Redesigning an antibody Fv against aminoacrylate peracid reductase

The starting design was an antibody Fv directed at a bacterial aminoacrylate peracid reductase. All structures and outcomes here were computed, not measured: each change in binding reflects how a structure prediction model rated that variant's interface. Residues are numbered sequentially along each chain.

Target: MTIQRHEPTPILSNAVEHGNTVYLAGIVADDPSADVKGQTQQILARIDALLARCGSDKSRILSAQIWLTDIGNRAAMNEVWSAWVDPKNLPVRACVESKLADPRLLVEIMVTAAK

Starting design: VH: EVQLVESGGGLIQPGGSLRLSCVVSGFPIKLILLSWIRQAPGKGLEWVSVINVNGNAYYADSVKGRFTISRDSSQNTLYLQMNSLRAEDTAVYYCARRGRYYLAWGQGTLVTVSS VL: DIQMTQSPSPLSASVGDRVTITCQASQDIPWLLNWYQQKPGKAPKLLIHDHDILEAGVPSRFSGSGSGTDFTFTISSLQPEDIATYYCQQNFSVILTFGGGTKVEIK

The two are predicted to dock like this:
């Protein structure tokens, strides 16, 4: 099975395909001045674009890890997530509190999907 | 690859109005942070205005009340409406996408305010 | 607004010299500072983001360092094609601000 890497940076790939599985990097908002809902919307749109590039889509997501800088933001993030996720194909999910690499970021999401 | 193409510059008399456009390709405009930045002849870079993902607009004090930033998601276009133009508004105006890491710049459009 | 104070304002150096430009922010901007190069008649080009990360294709003679309020941009060995004006820009606030620029000339 070949490994295909997409959108590389000096230290990571934003997407990796191996066999029938797609691995995305942790995705954060490009505009960190947005509130947690706006940051989540940007993240989910980016995830959609990366999955599509790899021949996948949100109905094929297997797992999601969500980090919030403040767990009190979970309800607001979940509002955006619930409107976006495929209700017939829910992934397994963890959502926890953690500091993120950039102090302006409120949420980070990392997914693994089938092709 | 996000591309930014400015247009709408030209020669205008003091007190006049002009609207600049910036066509964005390769990414949805409502999901990115967009700025107008200007540079007077022989001078440094000056931030003019920004609109964030939530639609909040901010202005430099020198242009508040005279300039309006807006966007049209259907045409994927950023606008700068410039009213009550003054000689000191003469500059090359750049459209810039502000990402987490960097500004991506357009080529600029020249505005000359002269009698 | 976050004020960015850049020095020296003009700079003359010889080919092969080490060139250093400093940038000071009026408040803490952690590591969120970018460096741009602008050649005459051209739009600014990003060289370094987040104080020390070089953009793809930027020669290794360019580097950055610093954090908080004090940042440094270095050209380790000045080349003739490096004649340009260099700007720092803070990326911490939604309201951007730039340093006043440093025009680098060959003696």
């Amino acid at each position: 099975m070949t490994i295909q890497r997409h959108e590389p940076t000096p230290i990571l790939s934003n997407a990796v395909e191996h066999g029938n599985t797609v691995y995305l990097a942790g995705i954060v908002a490009d505009d960190p001045s947005a509130d947690v809902k706006g940051q989540t919307q940007q993240i989910l749109a980016r995830i959609d674009a990366l999955l599509a590039r790899c021949g996948s889509d949100k109905s094929r997501i297997l797992s999601a890890q969500i980090w919030l800088t403040d767990i009190g933001n979970r309800a607001a993030m979940n509002e955006v997530w619930s409107a976006w996720v495929d209700p017939k194909n829910l992934p397994v999910r963890a959502c926890v509190e953690s500091k993120l690499a950039d102090p302006r970021l409120l949420v980070e999401i990392m997914v693994t999907a089938a092709k | 690859e996000v591309q930014l193409v400015e247009s709408g510059g030209g020669l205008i008399q003091p007190g006049g109005s002009l609207r600049l456009s910036c066509v964005v390709s390769g990414f949805p405009i409502k999901l990115i942070l967009l700025s107008w930045i200007r540079q007077a002849p022989g001078k440094g870079l000056e931030w003019v205005s920004v609109i964030n993902v939530n639609g909040n607009a901010y202005y430099a004090d020198s242009v508040k009340g005279r300039f309006t930033i807006s966007r049209d998601s259907s045409q994927n276009t950023l606008y700068l409406q410039m009213n009550s133009l003054r000689a000191e508004d003469t500059a090359v105006y750049y459209c810039a996408r502000r990402g987490r890491y960097y500004l991506a710049w357009g080529q600029g459009t020249l505005v000359t305010v002269s009698s | 607004d976050i004020q960015m104070t850049q020095s020296p304002s003009p700079l003359s150096a010889s080919v092969g010299d080490r060139v250093t430009i400093t940038c000071q922010a009026s408040q803490d901007i952690p590591w969120l500072l970018n460096w741009y190069q602008q050649k005459p008649g051209k739009a600014p080009k990003l060289l370094i983001h987040d104080h020390d990360i070089l953009e793809a294709g930027v020669p290794s003679r360019f580097s950055g360092s610093g954090s908080g309020t004090d940042f440094t941009f270095t050209i380790s060995s000045l080349q003739p094609e490096d004649i340009a004006t260099y700007y720092c820009q803070q990326n911490f606030s939604v309201i951007l601000t730039f340093g006043g620029g440093t025009k680098v000339e060959i003696k």

The Fv sat mainly across two target loops. At the first, heavy Arg100 lay against target Val28 and Asp30, pairing backbones with the latter, while heavy Arg97 formed a salt bridge to the same aspartate. Heavy Leu33 and Val53 met target Asp31, heavy Asn52 and light Val94 met Ser33, and heavy Asn54 reached Ala34 and Asp35. At the second loop, light Trp31 covered target Asp102 and Pro103, and light Leu32, Asn91 and Phe92 gathered around Arg104. Heavy Leu31 touched Gln42 on a neighbouring target helix.

Mutant 1. Scoring light F92Y suggested unchanged binding to the target. Phe92, in CDR-L3, had rested against target Arg104, whereas tyrosine only grazed it. The added hydroxyl found no partner, and the looser contact apparently cost little. The starting design was kept.

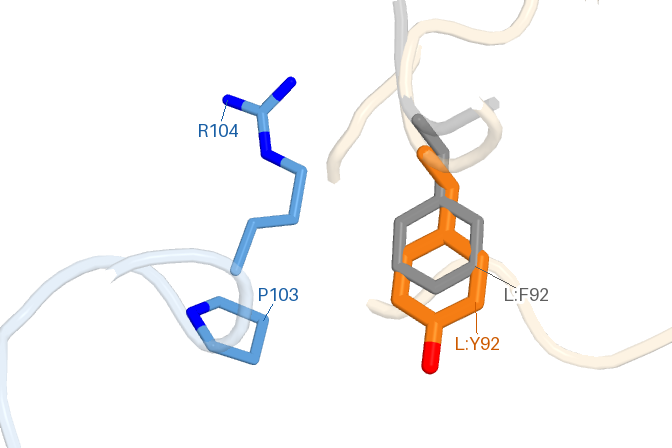
Light F92Y beside target Pro103 and Arg104, with the old side chain in gray, the new one in orange and target residues in blue. These views use one predicted model apiece and draw its polar contacts as dashes; some don't hold up in repeat predictions, and the text doesn't count them.

Mutant 2. By the model's reckoning, heavy N54S/light F92Y was a far weaker binder than the starting design. No reliable placement emerged. Asn54, in CDR-H2, had touched target Ala34 and hydrogen-bonded to the backbone of Asp35, a reach that serine may be too short to make. Since F92Y alone had been neutral, N54S was the likelier cause. Both were dropped.

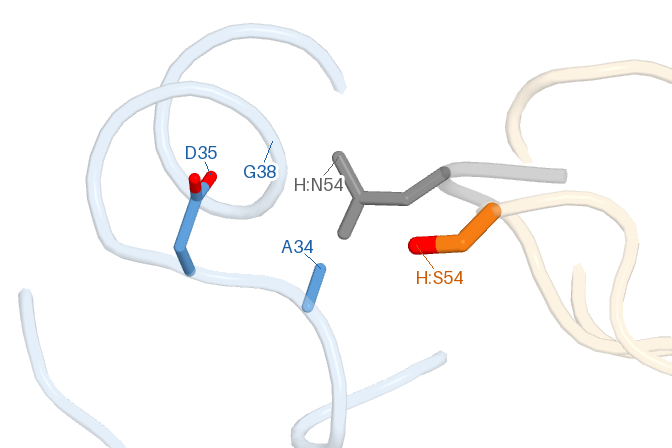
Heavy N54S with target Ala34, Asp35 and Gly38.

Mutant 3. The binder was changed by heavy N52M/R100K, and what followed was a large predicted impairment. The model could not settle on a pose. Methionine cannot reproduce the hydrogen bond from Asn52 to target Ser33. Lysine keeps the charge of Arg100, in CDR-H3, but lacks its flat guanidinium group and may fit differently along target Val28 and Asp30. Either could have been responsible, and neither was kept.

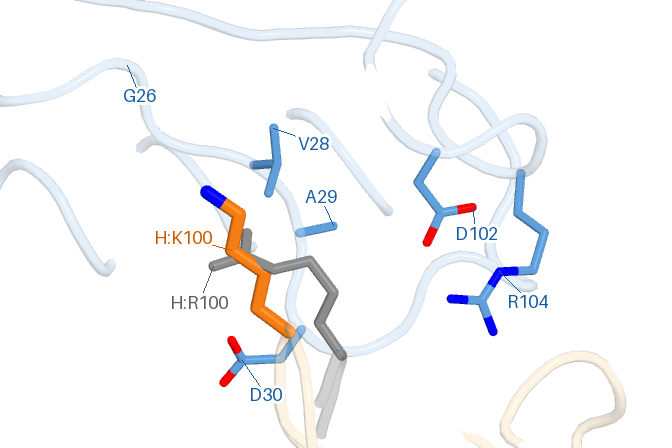
Heavy R100K among target Val28, Ala29, Asp30, Asp102 and Arg104.

Mutant 4. The heavy G99N/light V94D variant was predicted to bind far less tightly than the starting design. Its position on the target was uncertain. Heavy Gly99 had only brushed target Asp30, but a side chain there could disturb the loop that presents Arg100. Light V94D put a negative charge where valine had met target Ser33, on an already acidic loop. The pair was discarded with the two effects unseparated.

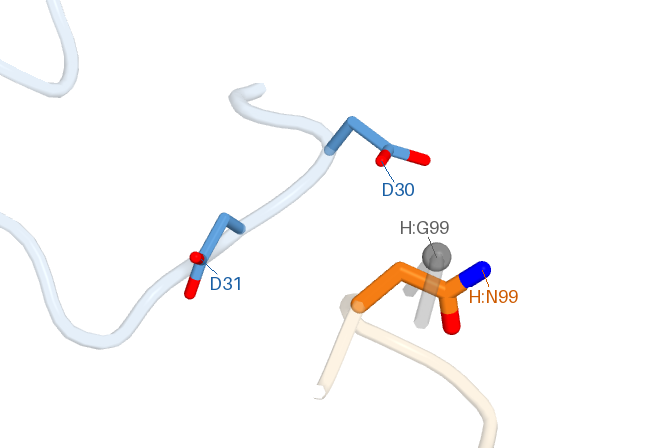
Heavy G99N near target Asp30 and Asp31.

Mutant 5. With heavy N54R, predicted target binding was diminished. No dependable pose was found. Although arginine might seem a natural partner for target Asp35, asparagine had bonded to that residue's backbone while lying against Ala34. The position probably called for a compact amide more than an opposite charge, and Asn54 stayed.

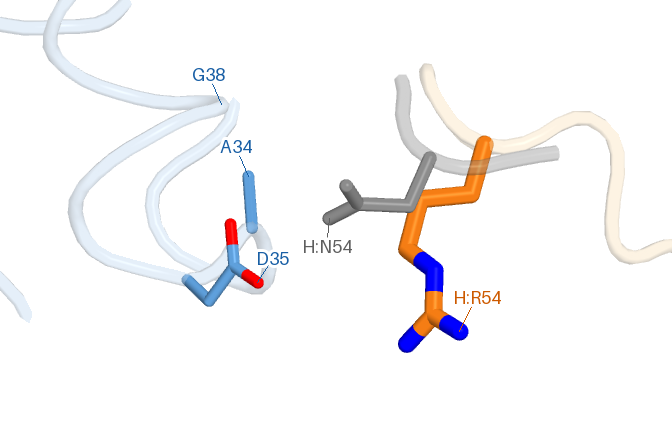
Heavy N54R with target Ala34, Asp35 and Gly38.

Mutant 6. Heavy G99L: a far worse binder in the prediction. This single change left the Fv without a clear docking position, although glycine had made only a glancing contact with target Asp30. Glycine takes little room and allows backbone angles that other residues resist, and CDR-H3 may have needed either property. Gly99 was retained.

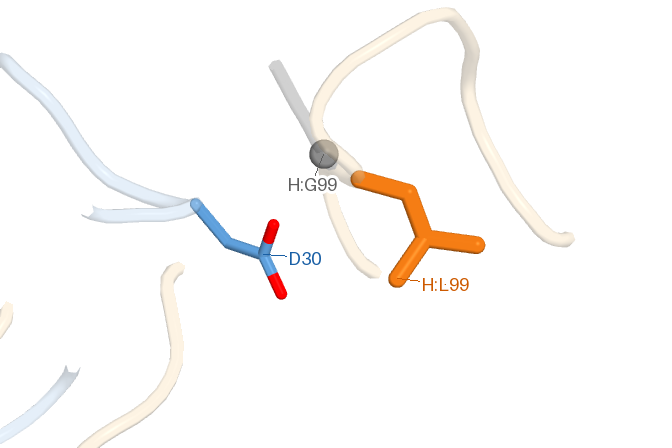
Heavy G99L near target Asp30, with the variant laid onto the earlier design's pose.

Mutant 7. Scoring light L32Y/F92L suggested poorer binding. Both original side chains had leaned on target Arg104, and the mutant could not be placed with confidence. Leucine at 92 removed an aromatic face from beside the arginine, while tyrosine at 32, in CDR-L1, added bulk and a hydroxyl. Which mattered more was unresolved, and the starting design remained the best so far.

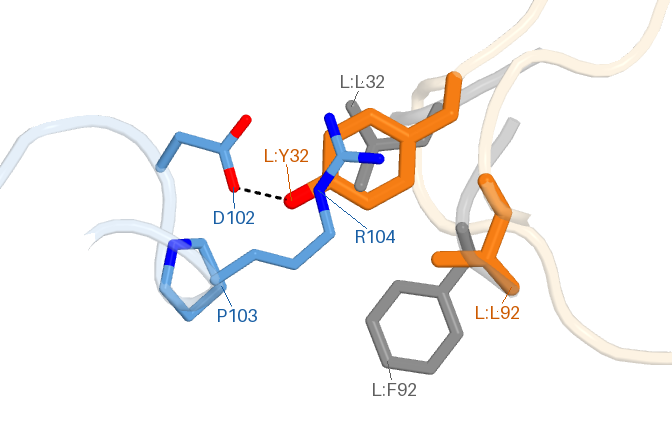
Light L32Y/F92L around target Asp102, Pro103 and Arg104.

Mutant 8. By the model's reckoning, heavy Y101M/light L32F was a far stronger binder than the starting design. Light Leu32 had reached only target Arg104, but phenylalanine spread across Asp102, Pro103 and Arg104. The backbone of light Phe92 also gained a hydrogen bond to Arg104. A flat, nonpolar ring plausibly suited the proline and the arginine's long side chain. Heavy 101 had no lasting target contact as either residue, so the contacts pointed to Phe32, though neither change was tested alone. Both were carried forward.

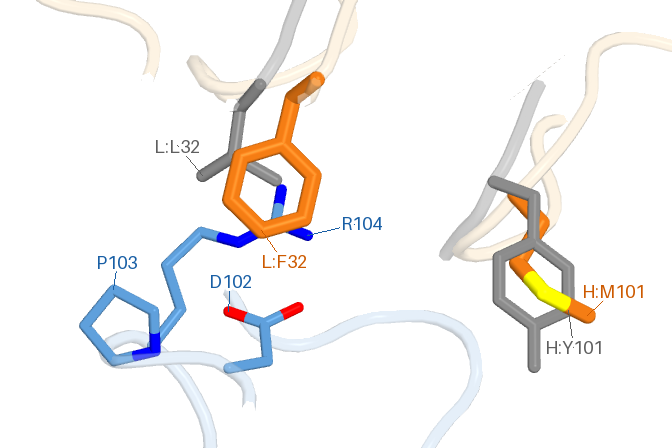
Light L32F and heavy Y101M, with target Asp102, Pro103 and Arg104.

Mutant 9. The binder was changed by heavy R100Y/light F32E, and predicted binding fell sharply against the best design so far. No trustworthy pose remained. Heavy Arg100 had lain along target Asp30 and Leu105, and tyrosine removed a positive charge from an acidic neighbourhood. Glutamate at light 32 gave up the ring and probably brought a negative charge close to target Asp102. Both changes could have hurt, and both were dropped.

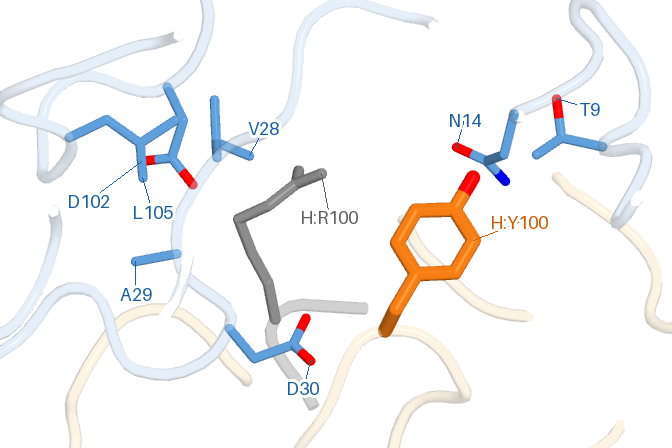
Heavy R100Y near target Val28, Asp30, Asp102 and Leu105, with the variant laid onto the earlier design's pose.

Mutant 10. The heavy I32M/Y102R variant was predicted to bind more tightly than the best design so far. Neither heavy 32, in CDR-H1, nor heavy 102, in CDR-H3, touched the target consistently before or after, so the contacts did not explain the gain. Altered loop support or extra positive charge near the acidic target surface were possibilities. This mutant became the best design so far.

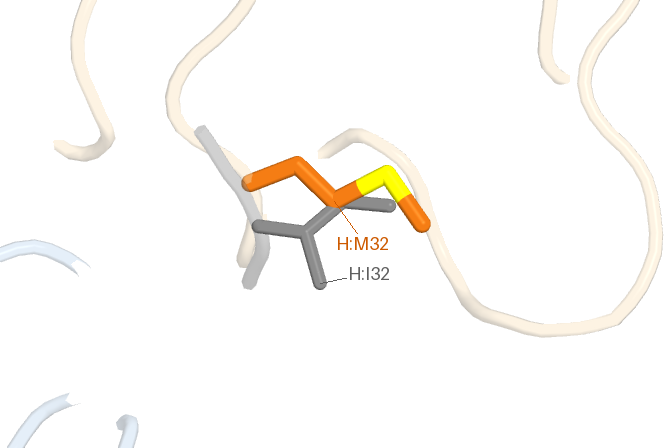
Heavy I32M, with no target residue close enough to be drawn.

Mutant 11. With heavy R100Y alone, predicted target binding was greatly diminished. By now Arg100 lay against target Val28, Asp30 and Leu105, hydrogen-bonded through its backbone to Asp30 and Arg104, and formed a salt bridge with Asp102. Tyrosine kept only a faint contact with Asp30. Heavy Asn54 lost a hydrogen bond to target Asp35, light Val94 left Ser33, and heavy Phe27 met target Ala45 and Arg46, suggesting that the Fv had shifted. Arg100 appeared to tie the two target loops together, and it was kept.

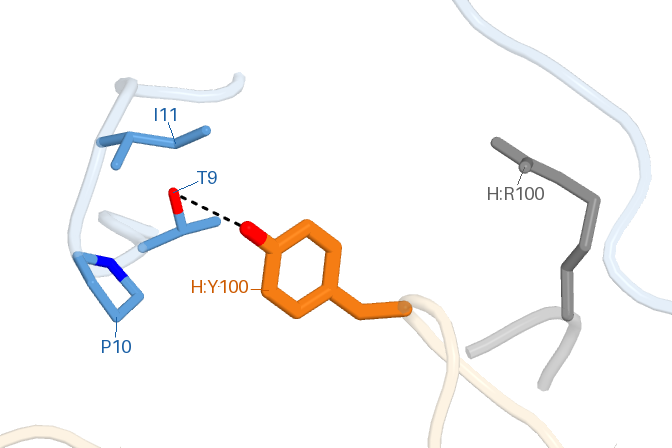
Heavy R100Y with target Thr9, Pro10 and Ile11, the old binder laid onto the new pose.

Mutant 12. Heavy L33G/light P30L: no real change in predicted binding. Glycine gave up most of heavy Leu33's contact with target Asp31, while light Leu30 reached target Pro103, where proline had made no stable contact. Heavy Val53 and Arg98 picked up target Gly38 and Pro32, respectively. Against that, heavy Leu31 left target Gln42, heavy Arg100 lost its salt bridge, and light Phe92 lost its hydrogen bond. Gains and losses seemed to cancel, and neither change was adopted.

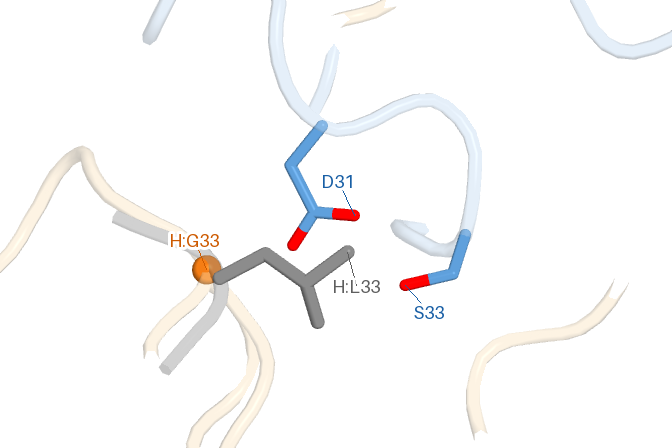
Heavy L33G beside target Asp31 and Ser33.

Mutant 13. Scoring heavy G99R/light F32Y suggested much poorer binding. Heavy Arg99 formed a salt bridge with target Glu7, outside the original site, but also approached the like-charged Arg46. Light Tyr32 hydrogen-bonded to target Asp102 and still touched Arg104, yet lost Pro103. Heavy Phe27 met target Ala45, and heavy Asn54 lost a bond to Asp35. The new polar contacts did not compensate. Given mutant 6, losing glycine was a likely cause, though tyrosine may have contributed. Both changes were discarded.

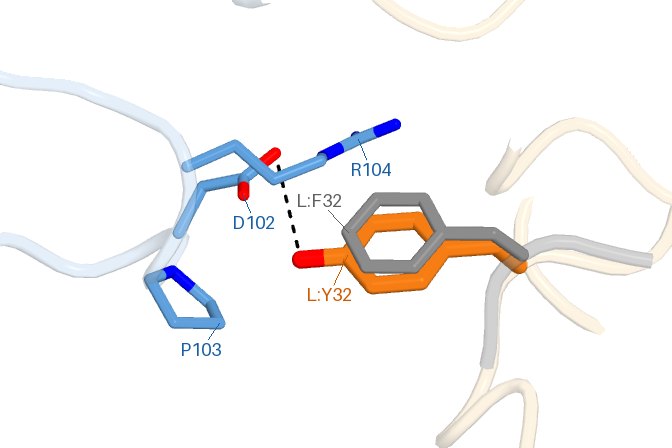
Light F32Y with target Asp102, Pro103 and Arg104.

Mutant 14. By the model's reckoning, heavy N54L/light F32Y was a far weaker binder than the best design so far. It had no well-defined pose. Leucine is close to asparagine in size but cannot make its hydrogen bonds to target Asp35, which fitted the earlier losses at heavy 54. Tyrosine again added a hydroxyl to the ring covering target Asp102 to Arg104, and its share remained unknown. Neither was kept.

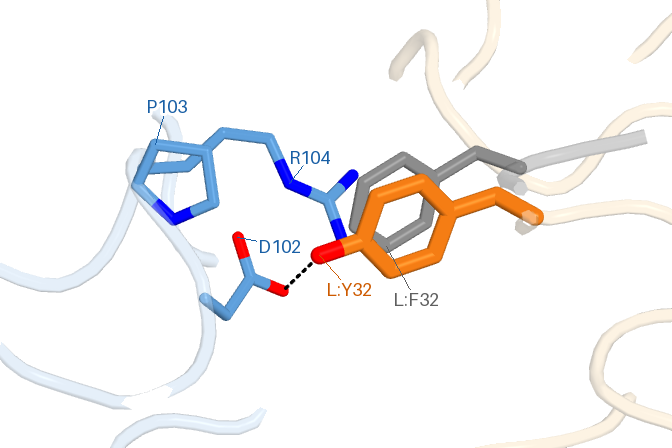
Light F32Y against target Asp102, Pro103 and Arg104.

Mutant 15. The binder was changed by heavy L103F, and predicted binding was enhanced. Neither residue at this CDR-H3 position held a contact with the target. Elsewhere, heavy Val53 gained target Gly38, and heavy Arg100 gained Pro32 while nearing the like-charged Arg104. Heavy Arg97 lost its salt bridge to target Asp30. The larger ring may have reseated the loop from behind, though these mixed shifts did not establish a cause. The change was kept.

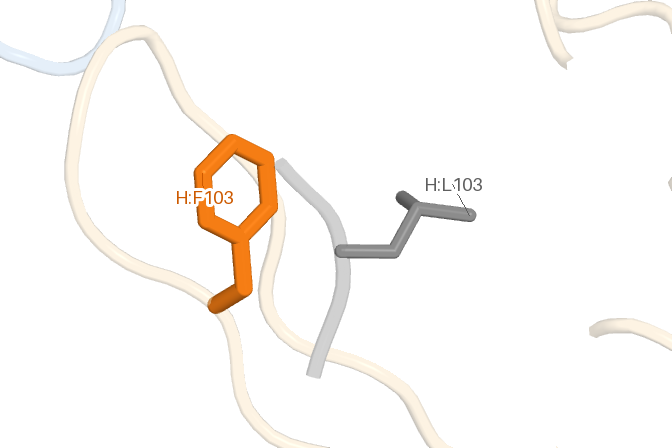
Heavy L103F, with no target residue close enough to be drawn.

Mutant 15 was the best design overall, carrying heavy I32M/Y101M/Y102R/L103F and light L32F. It was predicted to bind far better than the start, with a confidently modelled interface. In this final complex, the backbones of heavy Met101 and Arg102 also hydrogen-bonded to target Asp30.

Final design: VH: EVQLVESGGGLIQPGGSLRLSCVVSGFPIKLMLLSWIRQAPGKGLEWVSVINVNGNAYYADSVKGRFTISRDSSQNTLYLQMNSLRAEDTAVYYCARRGRMRFAWGQGTLVTVSS VL: DIQMTQSPSPLSASVGDRVTITCQASQDIPWFLNWYQQKPGKAPKLLIHDHDILEAGVPSRFSGSGSGTDFTFTISSLQPEDIATYYCQQNFSVILTFGGGTKVEIK

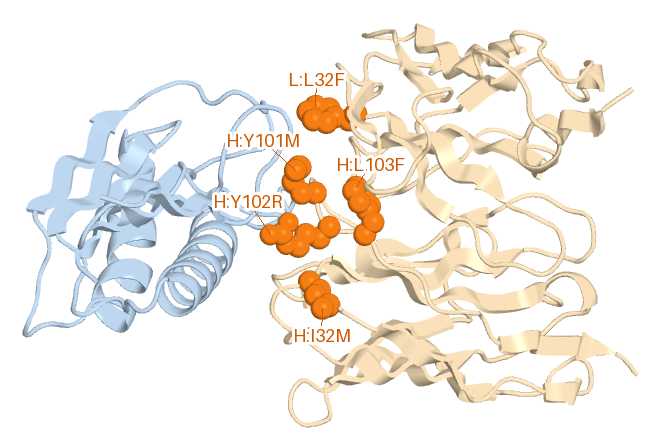
The whole final complex, with the target in pale blue, the binder in pale orange and side chains that differ from the start as orange spheres.

Against this target, the predictions favor a binder that holds both loops. Arginine at heavy 100 bridges target Asp30 and Asp102, with glycine before it at heavy 99. Asparagine at heavy 54 supplies a compact hydrogen-bonding group for target Asp35, supported by heavy Asn52 at Ser33 and heavy Val53 at Asp31 and the helix. The target's Asp102 to Arg104 stretch appears to suit aromatic cover from light Trp31, Phe32 and Phe92, with tyrosine tolerated at 92. Positions behind the interface also matter, with phenylalanine favored at heavy 103 and heavy Met32 and Arg102 favored as a pair. The predictions argue against adding a side chain at heavy 99 or replacing heavy Asn54 or Arg100. Acidic residues at light 32 or 94 and tyrosine at light 32 also look unpromising, although each was tried only alongside another change.